Designing a minibinder for bacterial inosine-5'-monophosphate dehydrogenase

Target sequence: MRISDVLRRKGTEVATVPPGTSVRDLLAVLAEHNIGAAVVSPDGAAIAGIVSERDVVRRLNERGAALLDAPVSQIMTAEVRTCAPGDQVDDLRRTMTEHRIRHLPVVDGGRLAGIVSIGDVVKSAIDALESEREHLVDYIQRAP

Starting binder sequence: QSPAEAERAARLAEKRALLRKALEEYPDDPEGFLAVLEEVPELFGGNPRALVKVLARALEDGDVDFDEVKGVIRSFLQ

A model of the two together, with the target as the first chain:
């Protein structure tokens, strides 16, 4: 199973915000789209960083209400690991777990093509194992 | 300062006191605490319901714990 299969099932939608977007406006985007992370991008295709609900909560704890008016570039993770549509789901699951990555942008041809969460990747891996089990059971139970 | 501004300031101070009390009354009850936050959106400015929704989602997903959520609110009350 490849990441392209995961995107086909979950969709390719990814929220992006410009680096100068305020944390206040980022919160509105996360709430409106019911998502846990957004890609920071100047043009919707290049990746400057990633920012999550966890990042916002932790920085609000540190800096208080003044953070709401700061640009998201101040709290984003600028060194973003990405994946490709052709990557294997099990390989990515291991990488995400090992490096504690919860969200991973998908890049195709140098352009942002989607985003996957560790939950998306784990669910796809479980579904694939269940499908293989069903095929094996059907093979064993073939009529004479 | 106008009478309307003084009245608004008094209501805001009352709502800040409500949140301080909620921090004491719901030490281990995230749902109860978040319900109180929804009653005082004015304290967070702009789109205050967005902050509450983000906090609730982050708790539900296990991205943060309740102490971190309370810490955010304490930082706004200072």
């Amino acid at each position: 199973m490849r990441i392209s299969d995961v995107l086909r099932r979950k969709g390719t939608e990814v929220a992006t915000v410009p680096p100068g977007t305020s944390v206040r406006d980022l919160l509105a985007v996360l709430a409106e789209h019911n998502i846990g992370a957004a890609v920071v991008s100047p043009d919707g295709a290049a990746i400057a960083g990633i920012v999550s609900e966890r990042d916002v909560v932790r920085r609000l704890n540190e800096r208080g209400a003044a953070l709401l008016d700061a640009p998201v570039s101040q709290i984003m993770t600028a060194e973003v690991r990405t994946c490709a549509p052709g990557d294997q789901v099990d390989d990515l699951r291991r990488t995400m777990t090992e490096h504690r990555i919860r969200h991973l942008p998908v890049v195709d041809g140098g352009r942002l093509a989607g985003i996957v969460s560790i939950g998306d990747v784990v669910k796809s891996a479980i579904d694939a194992l269940e499908s293989e089990r069903e095929h094996l059971v059907d093979y064993i139970q073939r009529a004479p | 300062q106008s009478p309307a501004e003084a009245e608004r300031a008094a209501r805001l101070a009352e709502k800040r006191a409500l949140l301080r009390k909620a921090l004491e009354e719901y030490p281990d009850d995230p749902e109860g605490f978040l319900a109180v936050l929804e009653e005082v959106p004015e304290l967070f400015g702009g789109n205050p319901r967005a902050l509450v929704k983000v906090l609730a989602r982050a708790l539900e997903d296990g991205d943060v714990d309740f102490d971190e959520v309370k810490g955010v609110i304490r930082s706004f009350l200072q």

Every structure and binding outcome here comes from prediction, and none has been measured.

1. The first mutant carries R57V, in helix 3 of the binder. By the model, it is less likely to bind than the starting design. Arg57 lies against the target's Asn34, Ile35 and Glu53, hydrogen bonding to Asn34 and forming a salt bridge with Glu53. Valine only grazes Asn34 and Glu53, and is probably too short and nonpolar for this site. The starting design remains the parent, the best design so far, on which the next mutant is built.

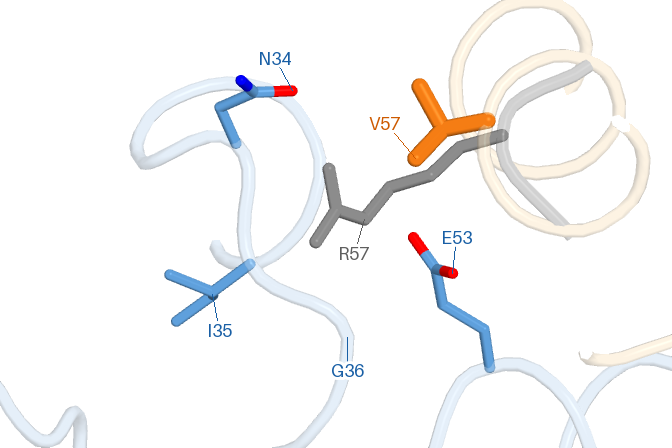
R57V beside the target's Asn34, Ile35 and Glu53, with the old side chain in gray, the new one in orange and target residues in blue. These views use one predicted model apiece and draw its polar contacts as dashes; a bond that most other predictions lack is treated as absent in the text.

2. D63Q, in the loop after helix 3, leaves the predicted chance of binding about the same. Asp63 forms a salt bridge with the target's Arg102 but also sits near the like charge of Glu53. Neutral glutamine removes that repulsion and still touches Arg102 and hydrogen bonds to it, so gain and loss may cancel. The parent is kept.

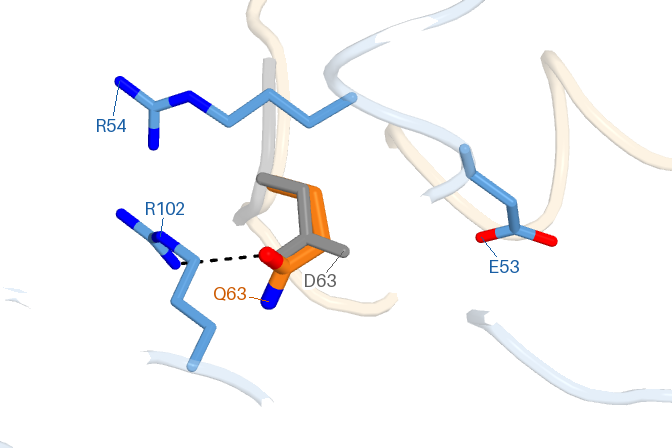
D63Q with the target's Glu53, Arg54 and Arg102.

3. With N47V, at the start of helix 3, the model rates the design more likely to bind. Asn47 only brushes the target's Ala28, and valine has no lasting contact of its own. The gains are nearby, where the binder's Pro48 now meets the target's Leu68 and the binder's Leu51 reaches Leu60. The substitution may help indirectly, by settling this end of the helix against the target's leucines. This mutant becomes the parent.

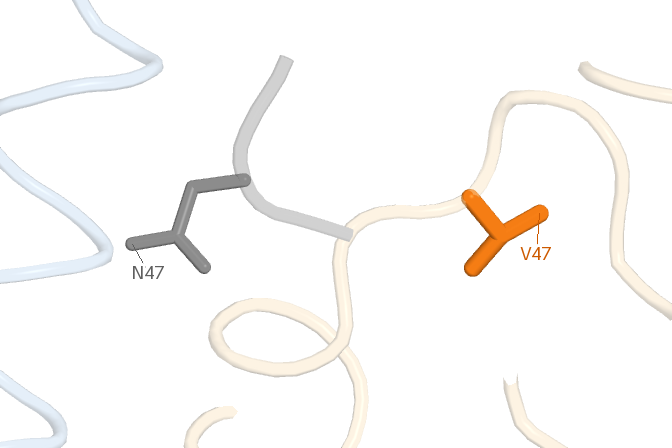
N47V, with the earlier binder superimposed on the new pose and no target residue near enough to draw.

4. S75T, in helix 4, makes no real difference to the prediction. In the parent, Ser75 makes only glancing contact with the target's Leu60 and Gly64. Threonine, larger by a methyl group, rests against Gly64, but this apparently adds little, and serine stays.

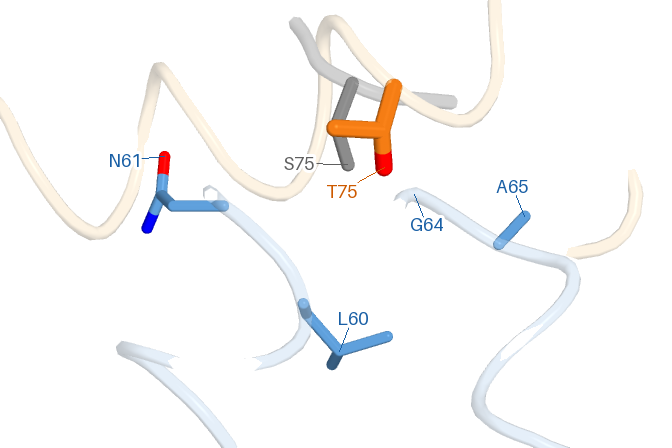
S75T near the target's Leu60, Asn61, Gly64 and Ala65.

5. The mutant with A56I and L59Y, both in helix 3, is about as likely to bind as the parent, by the model. Neither position holds a contact with the target before or after, which may be why larger side chains are tolerated. Elsewhere, the binder's Leu55 gains contact with the target's Val57, while the binder's Arg57, Ala58 and Asp63 lose their contacts with Ile35, Glu53 and Arg54, respectively. Neither substitution is kept.

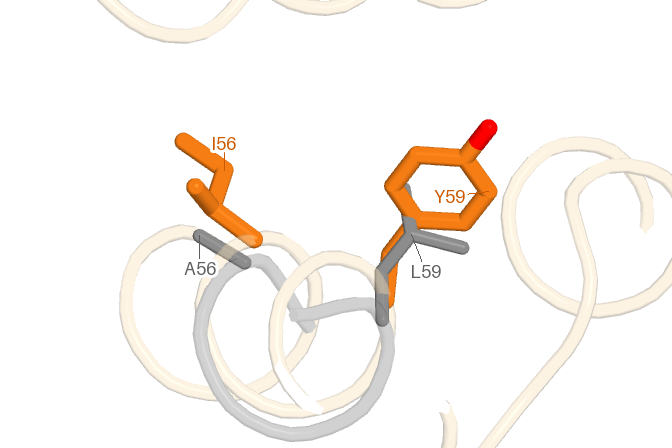
A56I and L59Y, with no target residue close enough to be shown.

6. Combining A35D in helix 2 with L55A in helix 3 makes the design less likely to bind, according to the model. Binder position 35 stays off the interface, and position 55 merely skims the target's Val57 with either side chain. Other contacts shift both ways: the binder's Val54 gains the target's Ala31, for example, while its Glu68 loses a backbone hydrogen bond with Asn61. The contacts offer no clear explanation, and the parent stands.

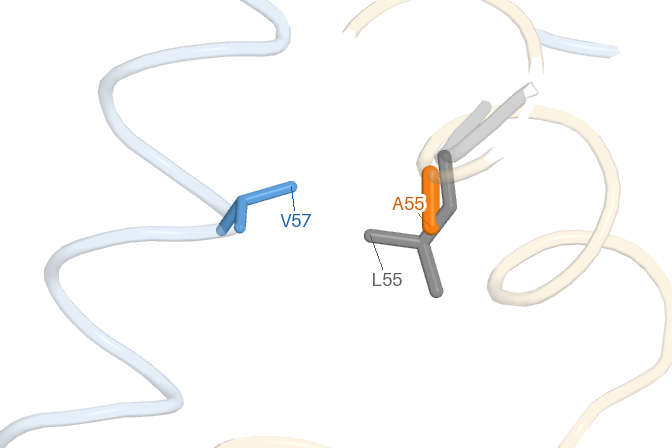
L55A next to the target's Val57.

7. L51W and A58N, both in helix 3, give a mutant that the model finds far less likely to bind. In the parent, Leu51 sits against the target's Leu27 and Leu60, and Ala58 against Glu53. The mutant cannot be placed reliably on the target, so its contacts are unknown. Tryptophan may be too bulky to fit among the leucines, though asparagine could also crowd Glu53. The pair is dropped.

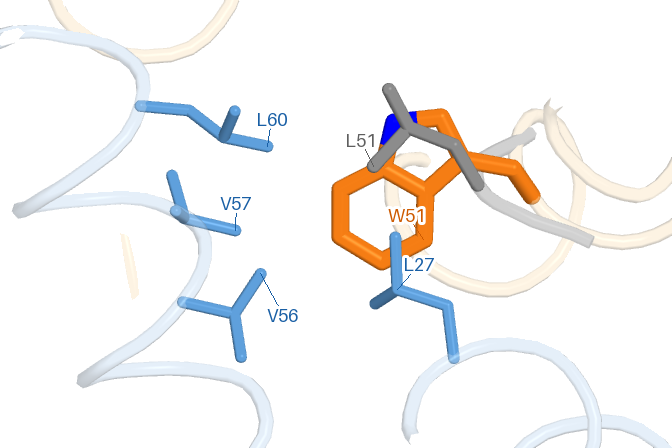
L51W with the target's Leu27, Val56, Val57 and Leu60.

8. Next come A50E in helix 3 and E68W in helix 4, and the design is predicted to be much less likely to bind. Glu50 keeps alanine's contact with the target's Leu27 and adds Ala31. Trp68 spreads over the target's Val57, Leu60 and Asn61, and hydrogen bonds to Asn61, as Glu68 did through the backbone. Helix 3 loses ground, however: Lys53 leaves the target's Ala31, Val54 leaves Leu27, and Arg57 loses its hydrogen bond to Asn34. Extra bulk, or a charge against a nonpolar surface, may displace the binder. Both substitutions are discarded.

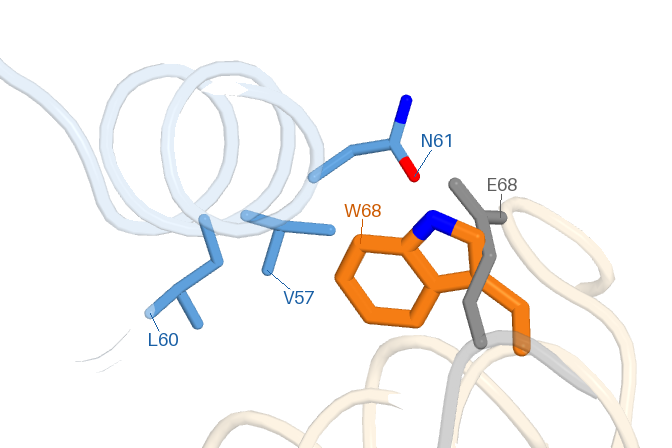
E68W by the target's Val57, Leu60 and Asn61, with the earlier binder overlaid on the new pose.

9. The model judges the helix 3 pair L51Y and R57E far less likely to bind than the parent, and finds no dependable pose for it. Tyrosine puts a large ring with a hydroxyl group where leucine met the target's Leu27 and Leu60. Glutamate reverses the charge that paired with the target's Glu53, presumably turning attraction into repulsion. Either could be responsible, and neither is carried forward.

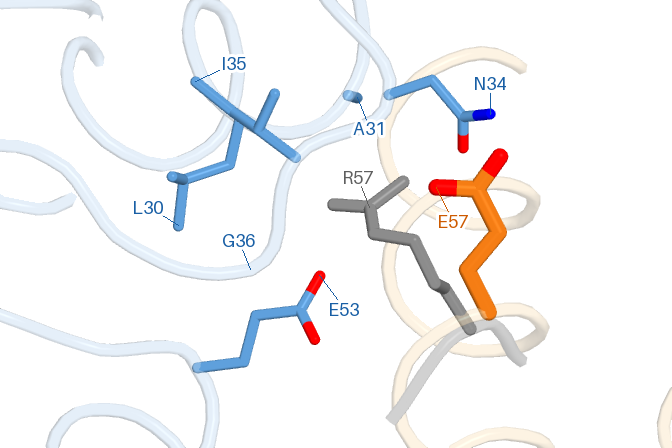
R57E near the target's Asn34, Ile35 and Glu53, with the mutant superimposed on the parent's pose.

10. R57V returns, now with the loop substitution D63M, and this mutant is less likely to bind, by the model. Valine again gives up arginine's bonds to the target's Asn34 and Glu53. Met63 keeps a backbone hydrogen bond with Arg54 and removes the repulsion from Glu53, but loses the salt bridge with Arg102. Added contacts with the target's Ala31 evidently do not compensate. The result agrees with that of R57V alone, and the parent is unchanged.

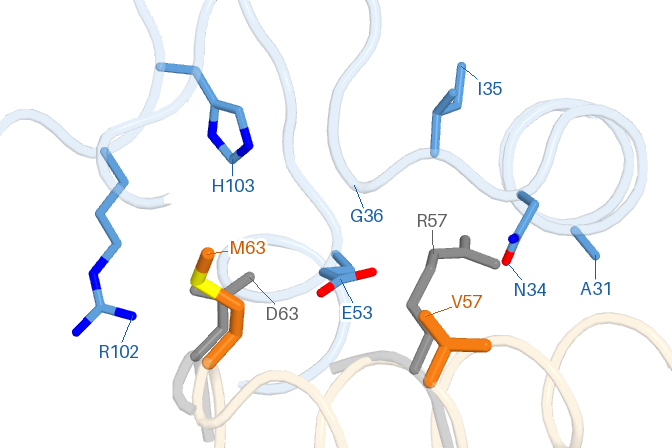
R57V and D63M with the target's Asn34, Ile35, Glu53 and Arg102.

11. A50L with K53M, both in helix 3, lowers the predicted likelihood of binding. Met53 touches the target's Ala31 as lysine did, but Leu50 meets Ala28 and Ala31 in place of Leu27. The binder's Pro48 also leaves the target's Leu68, and its Val72 loses a backbone hydrogen bond with Asn61. Position 50 may have room only for a small residue, although its effect cannot be separated from that of K53M. The parent is retained.

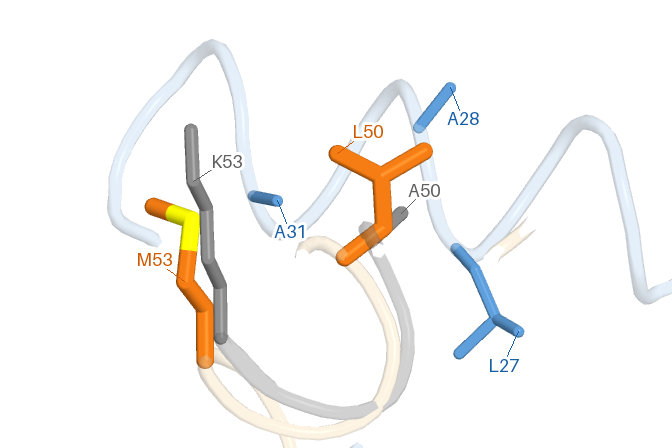
A50L and K53M facing the target's Leu27, Ala28 and Ala31.

12. A mutant carrying L51D in helix 3 and V64A in the following loop is much less likely to bind, by the model, which cannot settle on a pose. Aspartate brings a charge to the spot between the target's Leu27 and Leu60, where shedding its water would be costly. Alanine shortens a side chain that lay against the target's Arg54 and Val57. Both plausibly remove useful nonpolar contact, and both are set aside.

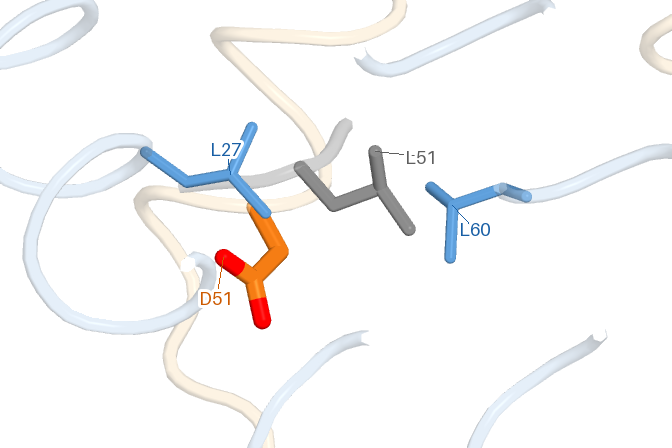
L51D beside the target's Leu27 and Leu60, with the mutant placed on the parent's pose.

13. F76K, near the end of helix 4, makes the design far less likely to bind in the model's estimate. Phe76 covers the target's Ala65 and Leu68, whereas lysine hardly reaches Ala65, and the binder's Pro48 loses Leu68 too. Because the substitution is made alone, the loss can be assigned to this position. The likely reason is that a flexible, charged side chain covers a hydrophobic patch poorly. Phenylalanine stays.

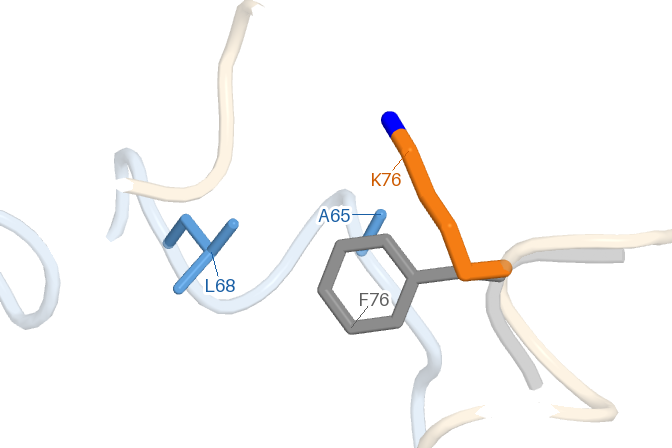
F76K with the target's Ala65 and Leu68.

14. With L55A in helix 3 and F76M in helix 4, the modelled chance of binding is essentially unchanged. Methionine preserves the contacts with the target's Ala65 and Leu68, suggesting that this patch needs hydrophobic bulk but not necessarily a ring. Ala55 loses only a faint contact with the target's Val57. Nearby, the binder's Val47 takes up Leu27 and Leu68 and its Phe44 gains a backbone hydrogen bond with Arg24, while its Pro48 and Leu51 lose their contacts with the target's leucines. The exchange appears even, and the parent is kept.

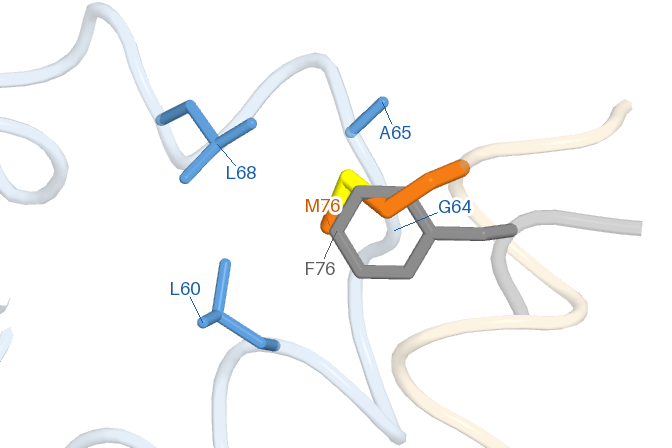
F76M among the target's Leu60, Gly64, Ala65 and Leu68.

15. A58L in helix 3 and F76A in helix 4 together leave the design far less likely to bind, by the model. Leu58 adds the target's Val57 to the existing contact with Glu53, and the binder's Asp61 and Asp63 no longer sit near that acid. Yet Ala76 loses the target's Leu68 and scarcely touches Ala65. Given the lysine and methionine results, uncovering this patch is the likelier cause, though Leu58 may contribute. Neither change is adopted.

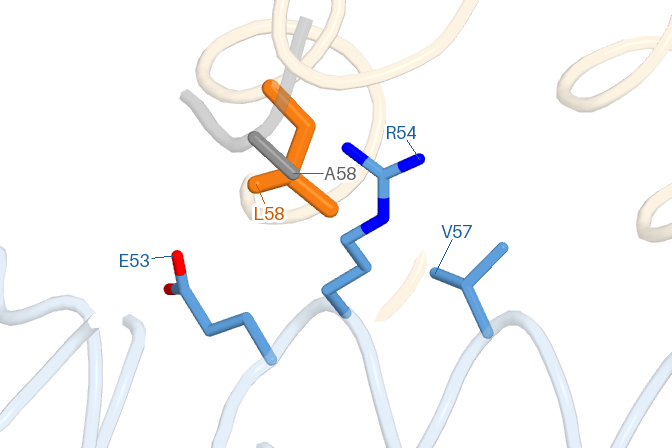
A58L near the target's Glu53, Arg54 and Val57.

16. Q1M at the N-terminus and P41A in helix 2 yield a mutant that is more likely to bind, by the model. Neither position has a persistent target contact in either design. The binder's Ser75 gains a hydrogen bond to the backbone of the target's Leu60, while its Ala58 loses contact with Glu53. Replacing proline may let helix 2 adjust, but the contacts do not establish a cause or favor either substitution. Both pass into the new parent.

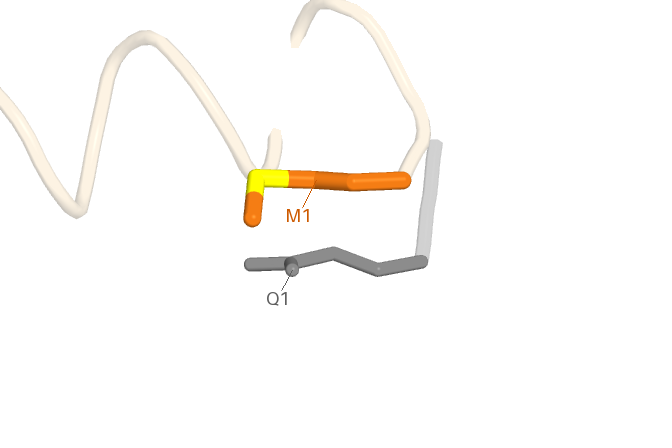
Q1M, with the earlier binder overlaid on the new pose and no target residue within drawing range.

17. L55W in helix 3 and V64I in the loop give a design that the model considers much less likely to bind. Each larger side chain keeps its predecessor's partners: the target's Val57 for position 55, and Arg54 and Val57 for position 64. Helix 4 suffers instead. Its Glu68 loses a salt bridge with the target's Arg58 and a backbone hydrogen bond with Asn61, and its Ser75 loses the bond to Leu60. Added bulk around the target's Val57 may prop this helix away. The parent stands.

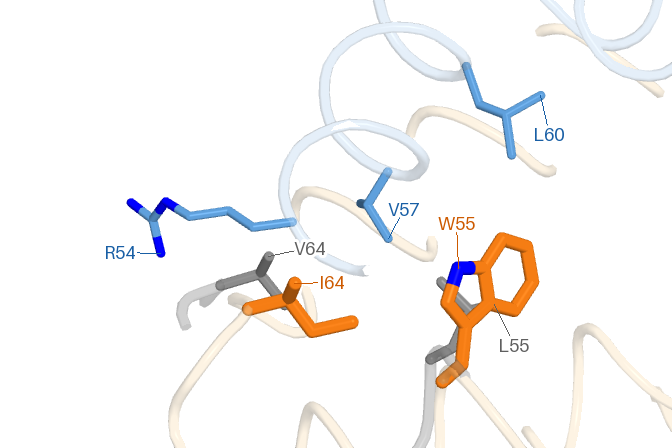
L55W and V64I around the target's Arg54, Val57 and Leu60.

18. When K15Y in helix 1 is paired with R57H in helix 3, the design is predicted to be more likely to bind. Position 15 stays clear of the target. Histidine gives up arginine's hydrogen bonds to the target's Asn34 and the Ile35 backbone but still lies against both residues, and it trades the salt bridge with Glu53 for a hydrogen bond and close contact. The binder's Ala58 also regains Glu53. A compact polar ring seems to fill the site as valine could not, though Tyr15 may help indirectly. This mutant becomes the parent.

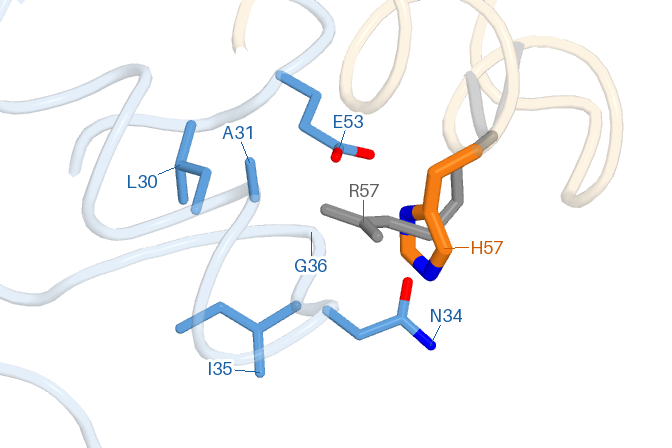
R57H with the target's Asn34, Ile35, Gly36 and Glu53.

19. The helix 3 substitutions L51V and A58K produce a mutant far less likely to bind, by the model, with no trustworthy pose. Valine may be too short to reach the target's Leu27 as leucine does. Lysine could in principle pair with the target's Glu53, but may not fit where alanine sits so close. Their effects cannot be separated, and the parent is kept.

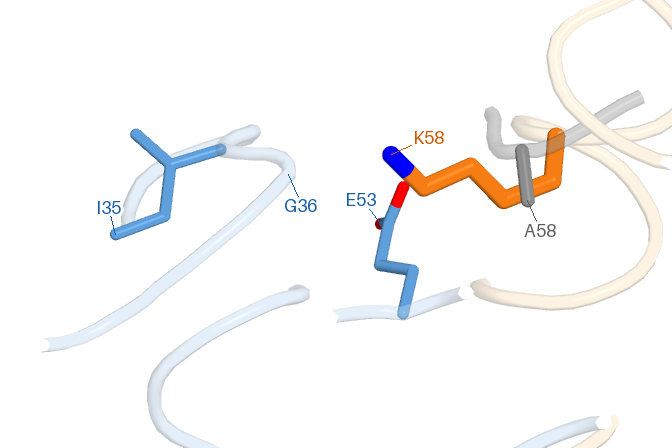
A58K near the target's Ile35, Gly36 and Glu53, with the mutant superimposed on the parent's pose.

The best design overall is mutant 18, which carries Q1M, K15Y, P41A, N47V and R57H. By the model, it is far more likely to bind than the starting design, and its interface is predicted with confidence.

Final binder sequence: MSPAEAERAARLAEYRALLRKALEEYPDDPEGFLAVLEEVAELFGGVPRALVKVLAHALEDGDVDFDEVKGVIRSFLQ

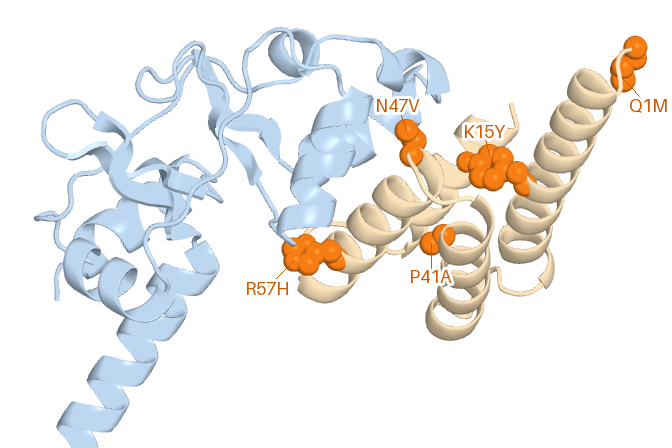
The whole final complex, with the target in pale blue, the binder in pale orange and side chains that differ from the start as orange spheres.

The predictions favor a binder that covers the target's hydrophobic surface with closely fitting side chains from helices 3 and 4. Binder residues Ala50, Leu51 and Val54 gather on Leu27, Val64 and Val72 meet Val57, and Val47 now reaches Arg24 and Leu68. Position 76 needs a large hydrophobic side chain over Ala65 and Leu68: phenylalanine serves, and methionine appears acceptable. Leucine is the safest choice at 51, as is alanine at 50 and 58, although replacements there were tested only in pairs.

At the polar edge, the model favors a side chain at binder position 57 that can both rest against the target's Asn34 and Ile35 and donate a hydrogen bond to Glu53, as histidine and arginine do. Position 63 accepts aspartate or glutamine facing Arg102. The best design also retains Glu68 paired with the target's Arg58, and Ser75 bonded to the Leu60 backbone.

The predictions argue against charges on the hydrophobic patches, a small residue at 76, and valine or probably an acid at 57. They also caution against extra bulk where the fit is already close, since new contacts at one position can come with losses across the interface.